Designing a nanobody against an archaeal Lrp/AsnC family transcriptional regulator

Target sequence: MYEAYLQRREAGSTAIGFVLIGTHPTKEKEVYHALLAIKEVVELYPLFGEYDLIAKVEASDYDTIGEIVVSKIRAIEGVRATKTLARMAF

Starting nanobody sequence: ELQLVESGGGLVQAGGSLTVSCAASGFISGRIDDGWSRQAPGKERELVAYITDSGDTYYEDTVKGRFTISRDNAKNTLYLQMNSLKPEDTAMYYCARIIQGWPIRIYWGQGTQVTVSG

Co-folded model of the target and the binder:
């Protein structure tokens, strides 16, 4: 708790989340082109298994990351499912 | 190392046409998708069109039938032909190159301004 507060303060209120993204079949290219246009999506990786992509999302705080997931990522046609994994300061 | 330089932007009257170009330089290996995005003042960047490594194309609904993306692999150049331009098309236009890998890599140009006066 205290160490996470200090890291957030030192990083200029930057929060990092990792978002697992599942896509509908045949929509993978459309989804990742749309994801890469979102400025808060700073890294994108293809995956094997239940989810097709993982995105590293940077924003001012975790509430903003949640808004990005709901309003931007889930709004992309072809996104089947998302799961957000919050980054903890280590 | 990979550089993308847009050109061809300018001022054009509504109903007019304009072609913007994106010259790529530098070496990169992998399967490559290329695309155009735009950002109007006070708005978020939006995808306009892309062309895949196999040549398949995608267009945002508001530009379908008016815009055409193409790529000249010999010249390493991406094009966007814009016809029937509207004031709503006014934006900074950015090219992007997406290279498959781990991570998927994206490179952006600096943009070229397109201004459509009505």
């Amino acid at each position: 708790m205290y160490e996470a507060y200090l890291q957030r303060r030192e990083a200029g209120s930057t929060a990092i989340g990792f978002v697992l993204i599942g896509t509908h079949p045949t929509k993978e290219k459309e989804v990742y082109h749309a994801l890469l246009a979102i400025k808060e999506v700073v890294e994108l990786y293809p995956l094997f298994g239940e989810y097709d992509l993982i995105a590293k999302v940077e924003a001012s705080d975790y509430d903003t990351i949640g808004e990005i997931v709901v309003s931007k990522i889930r709004a992309i046609e072809g996104v089947r499912a998302t799961k957000t994994l919050a980054r903890m300061a280590f | 190392e990979l550089q993308l330089v847009e050109s061809g932007g300018g001022l054009v009257q509504a109903g007019g046409s304009l072609t913007v170009s994106c010259a790529a330089s530098g070496f990169i290996s992998g399967r490559i998708d290329d695309g155009w995005s735009r950002q109007a003042p006070g708005k978020e960047r939006e995808l306009v069109a892309y062309i895949t490594d196999s040549g398949d194309t995608y267009y945002e609904d508001t530009v379908k039938g008016r815009f055409t993306i193409s790529r000249d692999n010999a010249k390493n150049t991406l094009y966007l032909q814009m016809n029937s331009l509207k004031p709503e098309d006014t934006a900074m236009y950015y090219c992007a190159r997406i290279i498959q890998g781990w991570p998927i890599r994206i490179y952006w140009g600096q943009g070229t301004q397109v201004t459509v006066s009505g």

The site on this Lrp/AsnC regulator includes a helix carrying Lys29, Tyr32, His33 and Leu36, a strand running from Val42 to Pro46, and Lys72 on another helix. Residues are numbered sequentially along each chain, without an antibody numbering scheme. All structures and binding effects here are computed rather than measured.

At the start, the binder's CDR1 residue Asp33 forms a salt bridge with target Lys29 and hydrogen bonds with target Tyr32 and His33. Binder Tyr50, Thr52 and Tyr58 in CDR2 rest against the same helix, as does framework Leu47. CDR3 spans helix and strand, while framework Glu44 pairs with target Lys72. Each trial makes one change to the best binder so far, called the parent.

Trial 1. Taken on its own, leucine in place of Pro103 appears to disfavor predicted binding. This CDR3 proline lies against target Tyr45, whereas the leucine variant cannot be placed reliably on the target. Leucine is also hydrophobic, so what goes missing may be proline's compact shape or its restraint on the backbone.

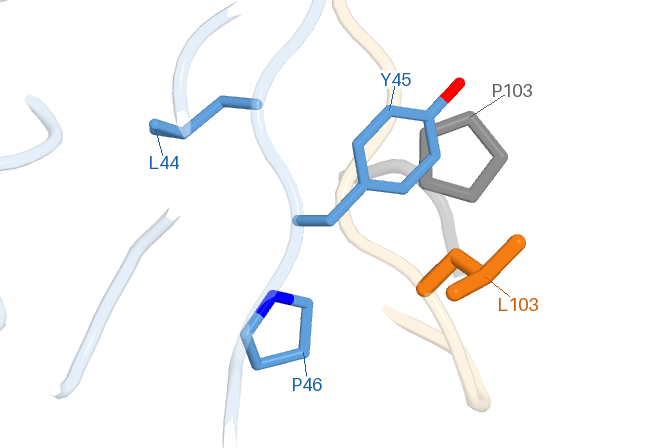
Leucine (orange) in place of binder Pro103 (gray), with target Leu44, Tyr45 and Pro46 in blue. In every panel, a dashed line is a polar contact in that particular model; a bond that most other predictions lack is treated as absent in the text.

Trial 2. After valine goes in place of Trp102, the binder likely binds more loosely in the model. The CDR3 tryptophan contacts target Tyr45 and Pro46 and hydrogen bonds to the Pro46 backbone. Valine has neither a broad ring nor a side-chain donor, which may be why no dependable complex emerges.

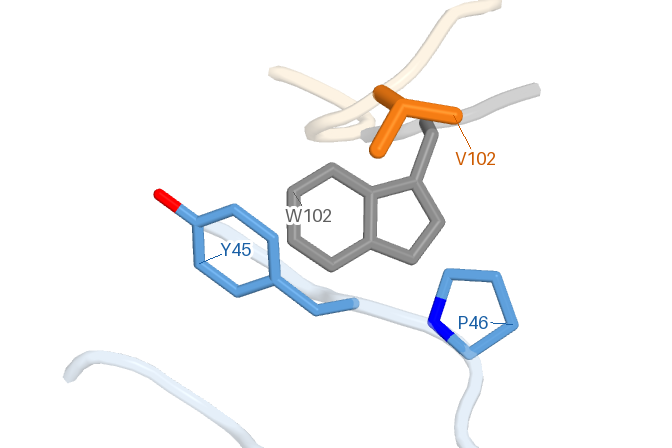
Valine in place of binder Trp102, with target Tyr45 and Pro46.

Trial 3. With glycine in place of Gln100, the prediction is that the binder may well bind less avidly. This CDR3 glutamine hydrogen bonds to target Tyr32. Glycine removes the side chain and makes the loop more flexible, and the variant's placement is too uncertain to separate those effects.

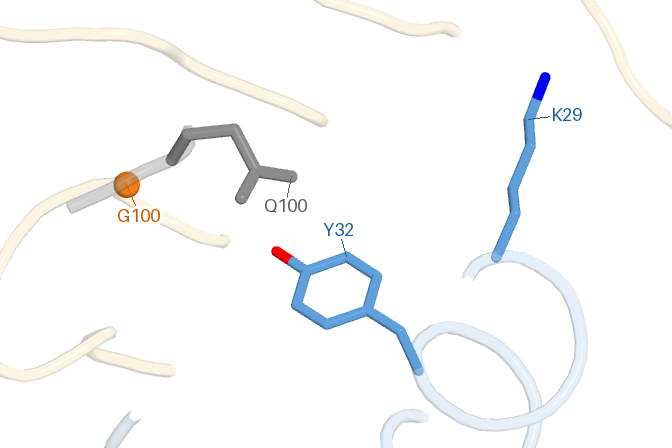
Glycine in place of binder Gln100, with target Lys29 and Tyr32.

Trial 4. Serine in place of Thr52 is flagged by the calculation as probably far tighter than the parent. The CDR2 threonine leans on target Lys29, while serine, one methyl group smaller, keeps no consistent contact. The binder shifts: its Asp33 gives up the salt bridge and both hydrogen bonds, and its Tyr50 gains packing against target Tyr32 and Leu36, plus a hydrogen bond to Tyr32. The benefit plausibly comes from this reseating on the helix. Ser52 is carried forward.

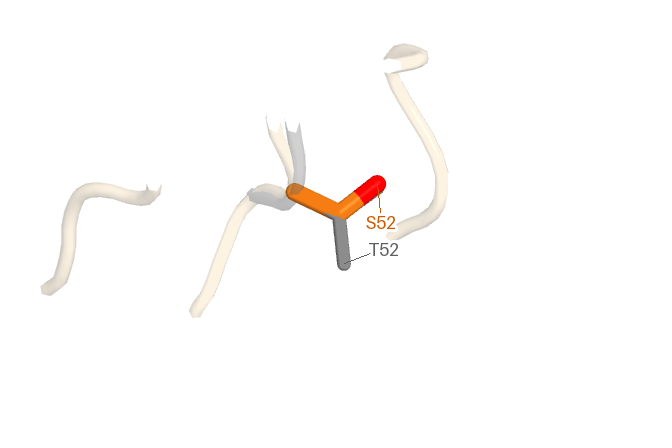
Serine in place of binder Thr52, with the old binder laid onto the new pose.

Trial 5. Next to the parent, the variant with leucine in place of Ile104 is predicted to bind far worse. This CDR3 isoleucine makes a backbone-to-backbone hydrogen bond with target Leu44 and nestles against Leu44 and Pro46. The variant finds no convincing binding position. Isoleucine branches close to the backbone and favors an extended chain, so it may suit pairing with a strand better than its isomer does.

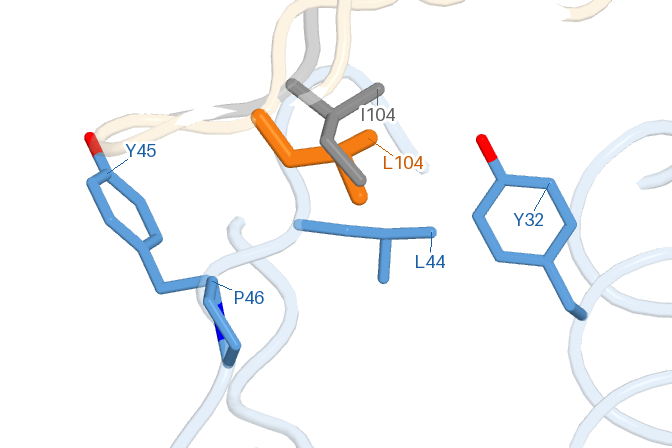
Leucine in place of binder Ile104, with target Tyr32, Leu44, Tyr45 and Pro46.

Trial 6. Tyrosine in place of Gly101 is worth a look, because it greatly impairs predicted binding. The CDR3 glycine only grazes target Pro46, and the variant gives no trustworthy complex, so contacts explain little. The loop may need a backbone turn that glycine makes easily, or may lack room for a ring.

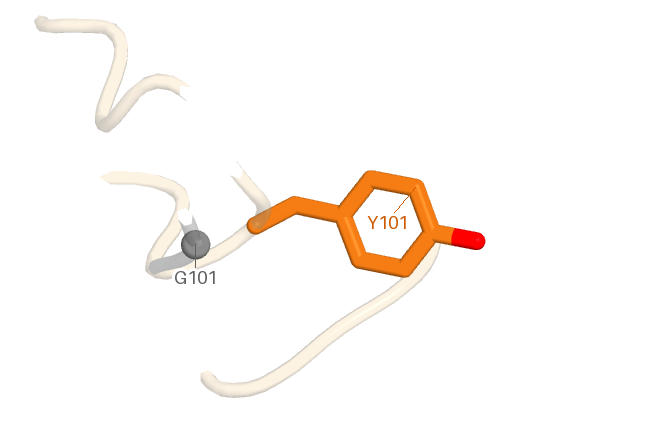
Tyrosine in place of binder Gly101.

Trial 7. Taken on its own, leucine in place of Trp102 appears to disfavor modelled binding strongly. In this parent, tryptophan covers target Tyr45 and bonds to the backbone of target Pro46. Leucine merely brushes Pro46, suggesting that hydrophobicity alone is not enough at this spot.

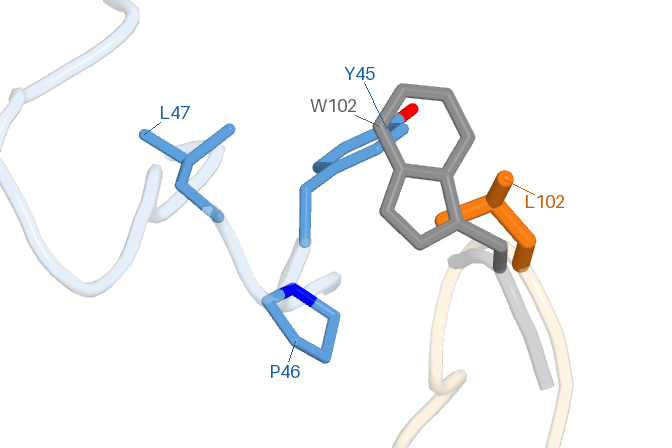
Leucine in place of binder Trp102, with target Tyr45, Pro46 and Leu47.

Trial 8. After glutamate goes in place of Pro103, the binder is expected to bind far more loosely. Proline now sits against target Glu43 as well as Tyr45. The variant has no reliable bound structure, but glutamate would both free the backbone and bring a negative charge toward that acidic target residue.

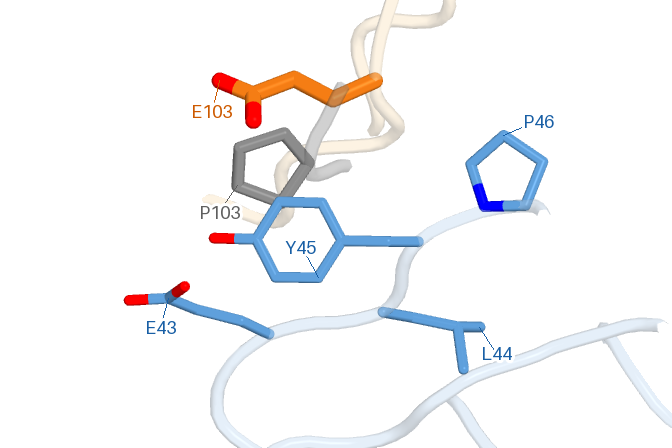
Glutamate in place of binder Pro103, with target Glu43, Leu44, Tyr45 and Pro46.

Trial 9. With threonine in place of Tyr50, the modelled binder may well bind less avidly. The CDR2 tyrosine touches target Tyr32, His33 and Leu36 and hydrogen bonds to Tyr32. Threonine scarcely reaches His33 and Leu36. It still has a hydroxyl, but seems too short to span the helix surface.

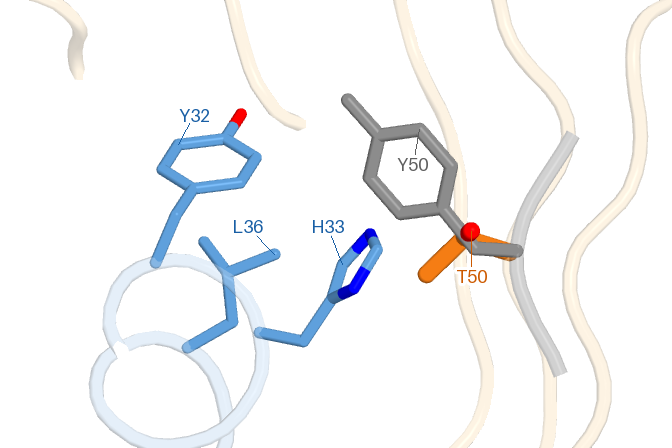
Threonine in place of binder Tyr50, with target Tyr32, His33 and Leu36.

Trial 10. Glutamate in place of Tyr58 is computed to be probably tighter than the parent. The CDR2 tyrosine rests on target His33, whereas glutamate lies along target Lys29 and forms a salt bridge with it. That lysine lost its pairing with binder Asp33 when the binder shifted, so a new acidic partner is a reasonable explanation for the gain. Glu58 joins Ser52 in the parent.

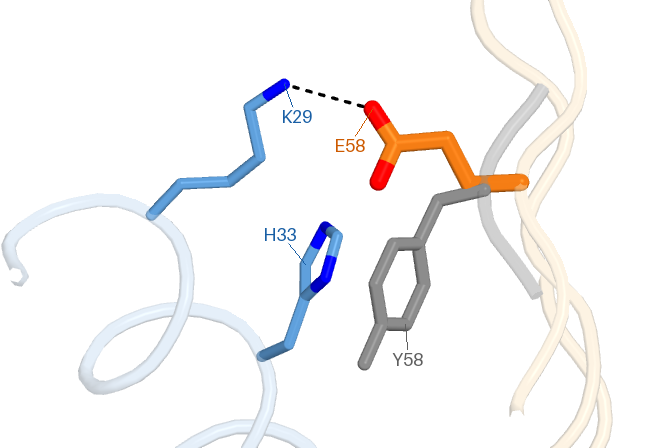
Glutamate in place of binder Tyr58, with target Lys29 and His33.

Trial 11. Next to the parent, the variant with lysine in place of Arg105 is predicted to bind about equally well. The CDR3 arginine packs against target Glu43 and makes a salt bridge to it, while lysine only skims target Val42 and Glu43. This bridge apparently adds little, perhaps because water competes for the charges. The parent keeps Arg105.

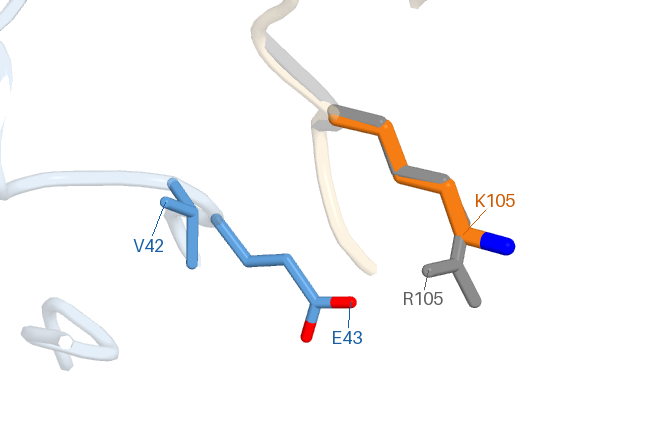
Lysine in place of binder Arg105, with target Val42 and Glu43.

Trial 12. Asparagine in place of Pro103 deserves a look, because it sharply impairs predicted binding. Asparagine stays against target Tyr45 and adds a hydrogen bond to target Glu43. Elsewhere, however, binder Tyr50 and Trp102 lose their hydrogen bonds and binder Arg105 loses its salt bridge. Proline may therefore hold the loop in a shape on which other contacts depend.

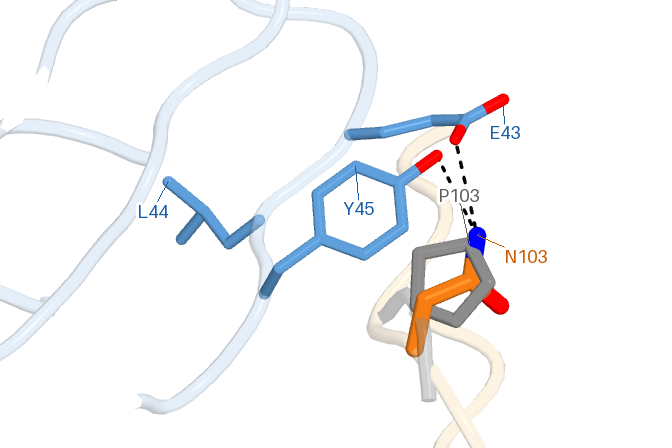
Asparagine in place of binder Pro103, with target Glu43, Leu44 and Tyr45.

Trial 13. Taken on its own, tyrosine in place of Ile98 appears to favor predicted binding. Either side chain at this CDR3 position contacts target Leu36. Around target Tyr32, binder Ile104 gains packing while binder Tyr50 and Gln100 lose their hydrogen bonds. The ring may encourage a snugger nonpolar fit that outweighs those bonds. Tyr98 is carried forward with Ser52 and Glu58.

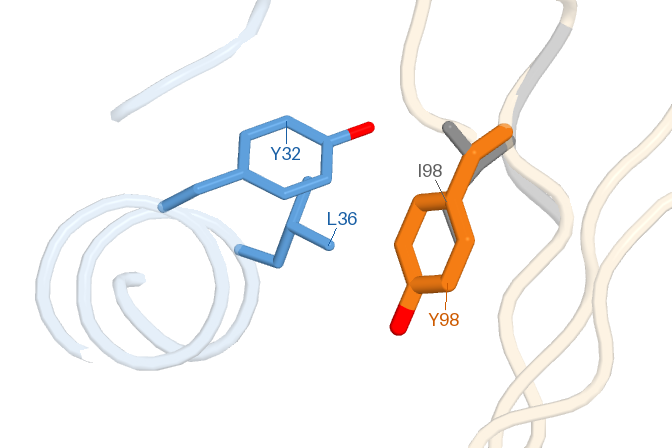
Tyrosine in place of binder Ile98, with target Tyr32 and Leu36.

Trial 14. After threonine goes in place of Trp102, the modelled binder likely binds more loosely. Threonine hardly meets target Tyr45 and lacks tryptophan's bond to the target Pro46 backbone, and binder Ile104 also loses its packing against Pro46. A small polar side chain seems to lack the reach needed here.

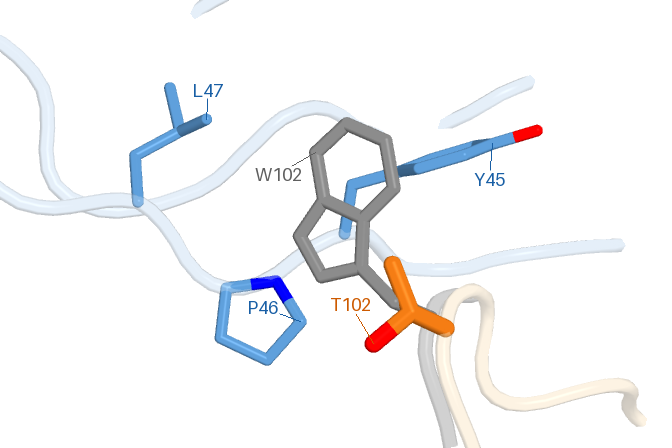
Threonine in place of binder Trp102, with target Tyr45, Pro46 and Leu47.

Trial 15. With serine in place of Tyr50, the prediction is that the binder may well bind far less avidly. Tyrosine's contacts with target His33 and Leu36 vanish, and binder Glu58 stops packing against target Lys29 and His33. Since Tyr50 has no hydrogen bond to the target in this parent, the loss points to the bulk of its ring, which may also help position Glu58.

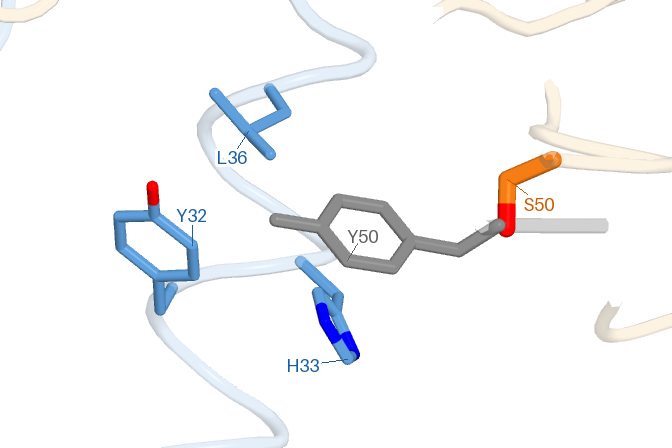
Serine in place of binder Tyr50, with target Tyr32, His33 and Leu36.

Trial 16. Tryptophan in place of Tyr98 is flagged by the calculation as probably far looser than the parent. Both rings touch target Leu36, but with tryptophan present, binder Tyr50 no longer does. The larger ring may crowd its neighbor off the leucine they share.

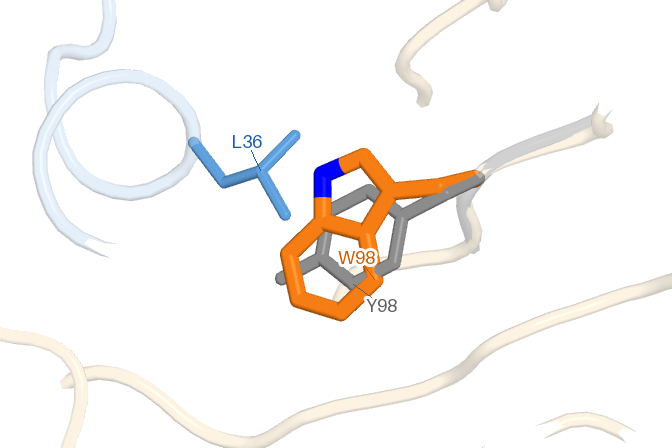
Tryptophan in place of binder Tyr98, with target Leu36.

Trial 17. Next to the parent, the variant with tyrosine in place of Trp102 is predicted to bind worse. Tyrosine preserves the contact with target Tyr45 and the bond to the target Pro46 backbone, and even adds packing against Pro46. The contacts do not explain the decline, though tryptophan's larger surface may matter.

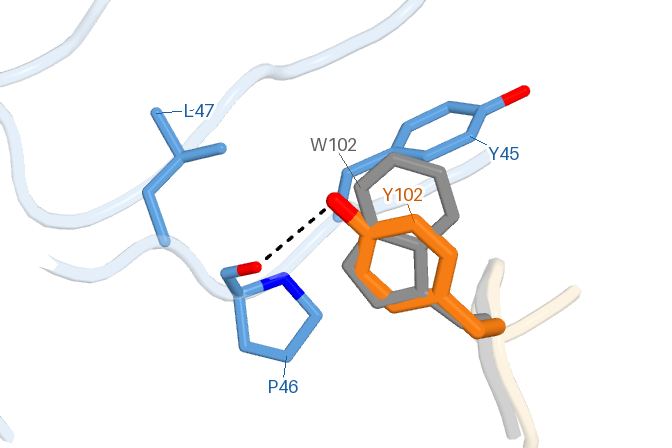
Tyrosine in place of binder Trp102, with target Tyr45, Pro46 and Leu47.

Trial 18. Leucine in place of Pro103 is worth a second look, because in the present parent it severely impairs predicted binding. Proline fits against target Glu43 and Tyr45, and the leucine variant again cannot be positioned with confidence. Gains elsewhere do not seem to relax the loop's need for proline.

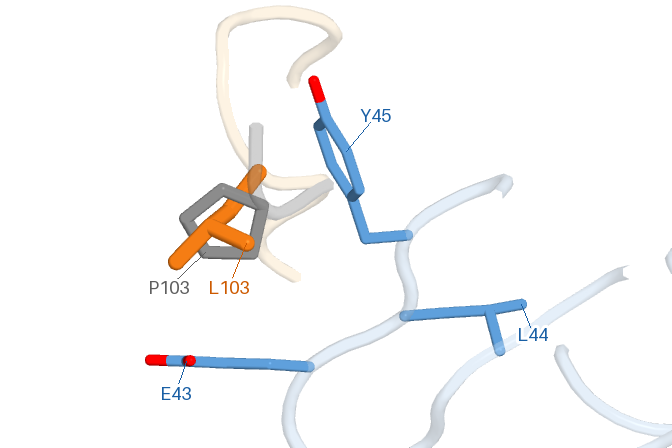
Leucine in place of binder Pro103, with target Glu43, Leu44 and Tyr45.

Trial 19. Taken on its own, leucine in place of Ile104 appears to disfavor predicted binding strongly in this parent too. The backbone bond to target Leu44 survives, but packing against target Tyr32 and Pro46 does not. Binder Tyr50 loses target His33, and binder Ile106 loses target Leu36 and Leu44. New contacts, from binder Tyr98 to the target Leu36 backbone and from binder Trp108 to target Lys39, do not compensate. Isoleucine's shape probably helps seat the surrounding residues.

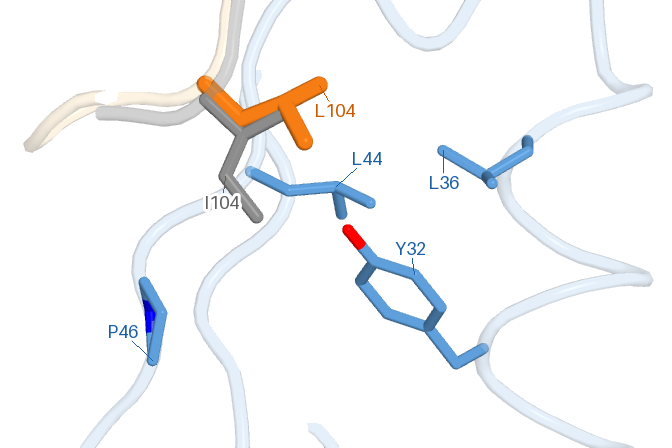
Leucine in place of binder Ile104, with target Tyr32, Leu36, Leu44 and Pro46.

The best design is the one from trial 13, with serine in place of Thr52, glutamate in place of Tyr58 and tyrosine in place of Ile98. It is predicted to bind far better than the starting nanobody, and its interface is modelled with confidence.

Final nanobody sequence: ELQLVESGGGLVQAGGSLTVSCAASGFISGRIDDGWSRQAPGKERELVAYISDSGDTEYEDTVKGRFTISRDNAKNTLYLQMNSLKPEDTAMYYCARYIQGWPIRIYWGQGTQVTVSG

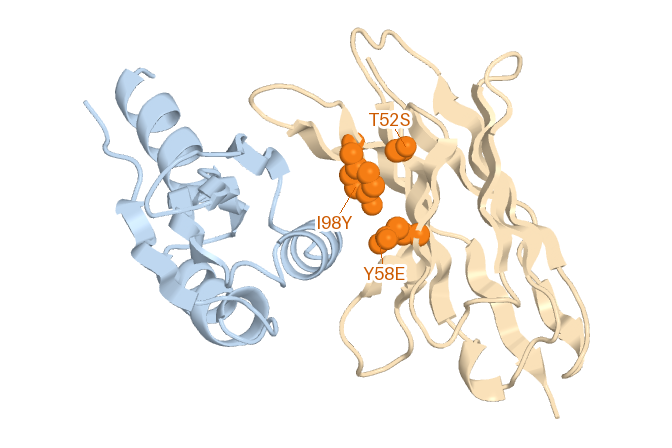
The whole final complex, with the target in pale blue, the binder in pale orange and the side chains that differ from the start as orange spheres.

Along the target's strand, the predictions favor a CDR3 that keeps Trp102, Pro103 and Ile104: a large aromatic donor for target Tyr45 and the Pro46 backbone, a rigid ring beside target Glu43 and Tyr45, and a beta-branched residue whose backbone pairs with target Leu44. Binder Ile106 extends that pairing to target Val42, and binder Glu44 bridges to target Lys72, though neither is tested by a change. Binder position 105 accepts arginine or lysine.

Along the target's helix, the predictions favor tyrosines at binder positions 50 and 98 sharing target Leu36, a small serine at 52, and an acidic residue at 58 facing target Lys29. They argue against shrinking binder Tyr50 or Trp102, enlarging position 98 to tryptophan, swapping Ile104 for leucine, and changing the flexibility of CDR3 by putting glycine at 100, tyrosine at 101 or any of the tested replacements for proline at 103.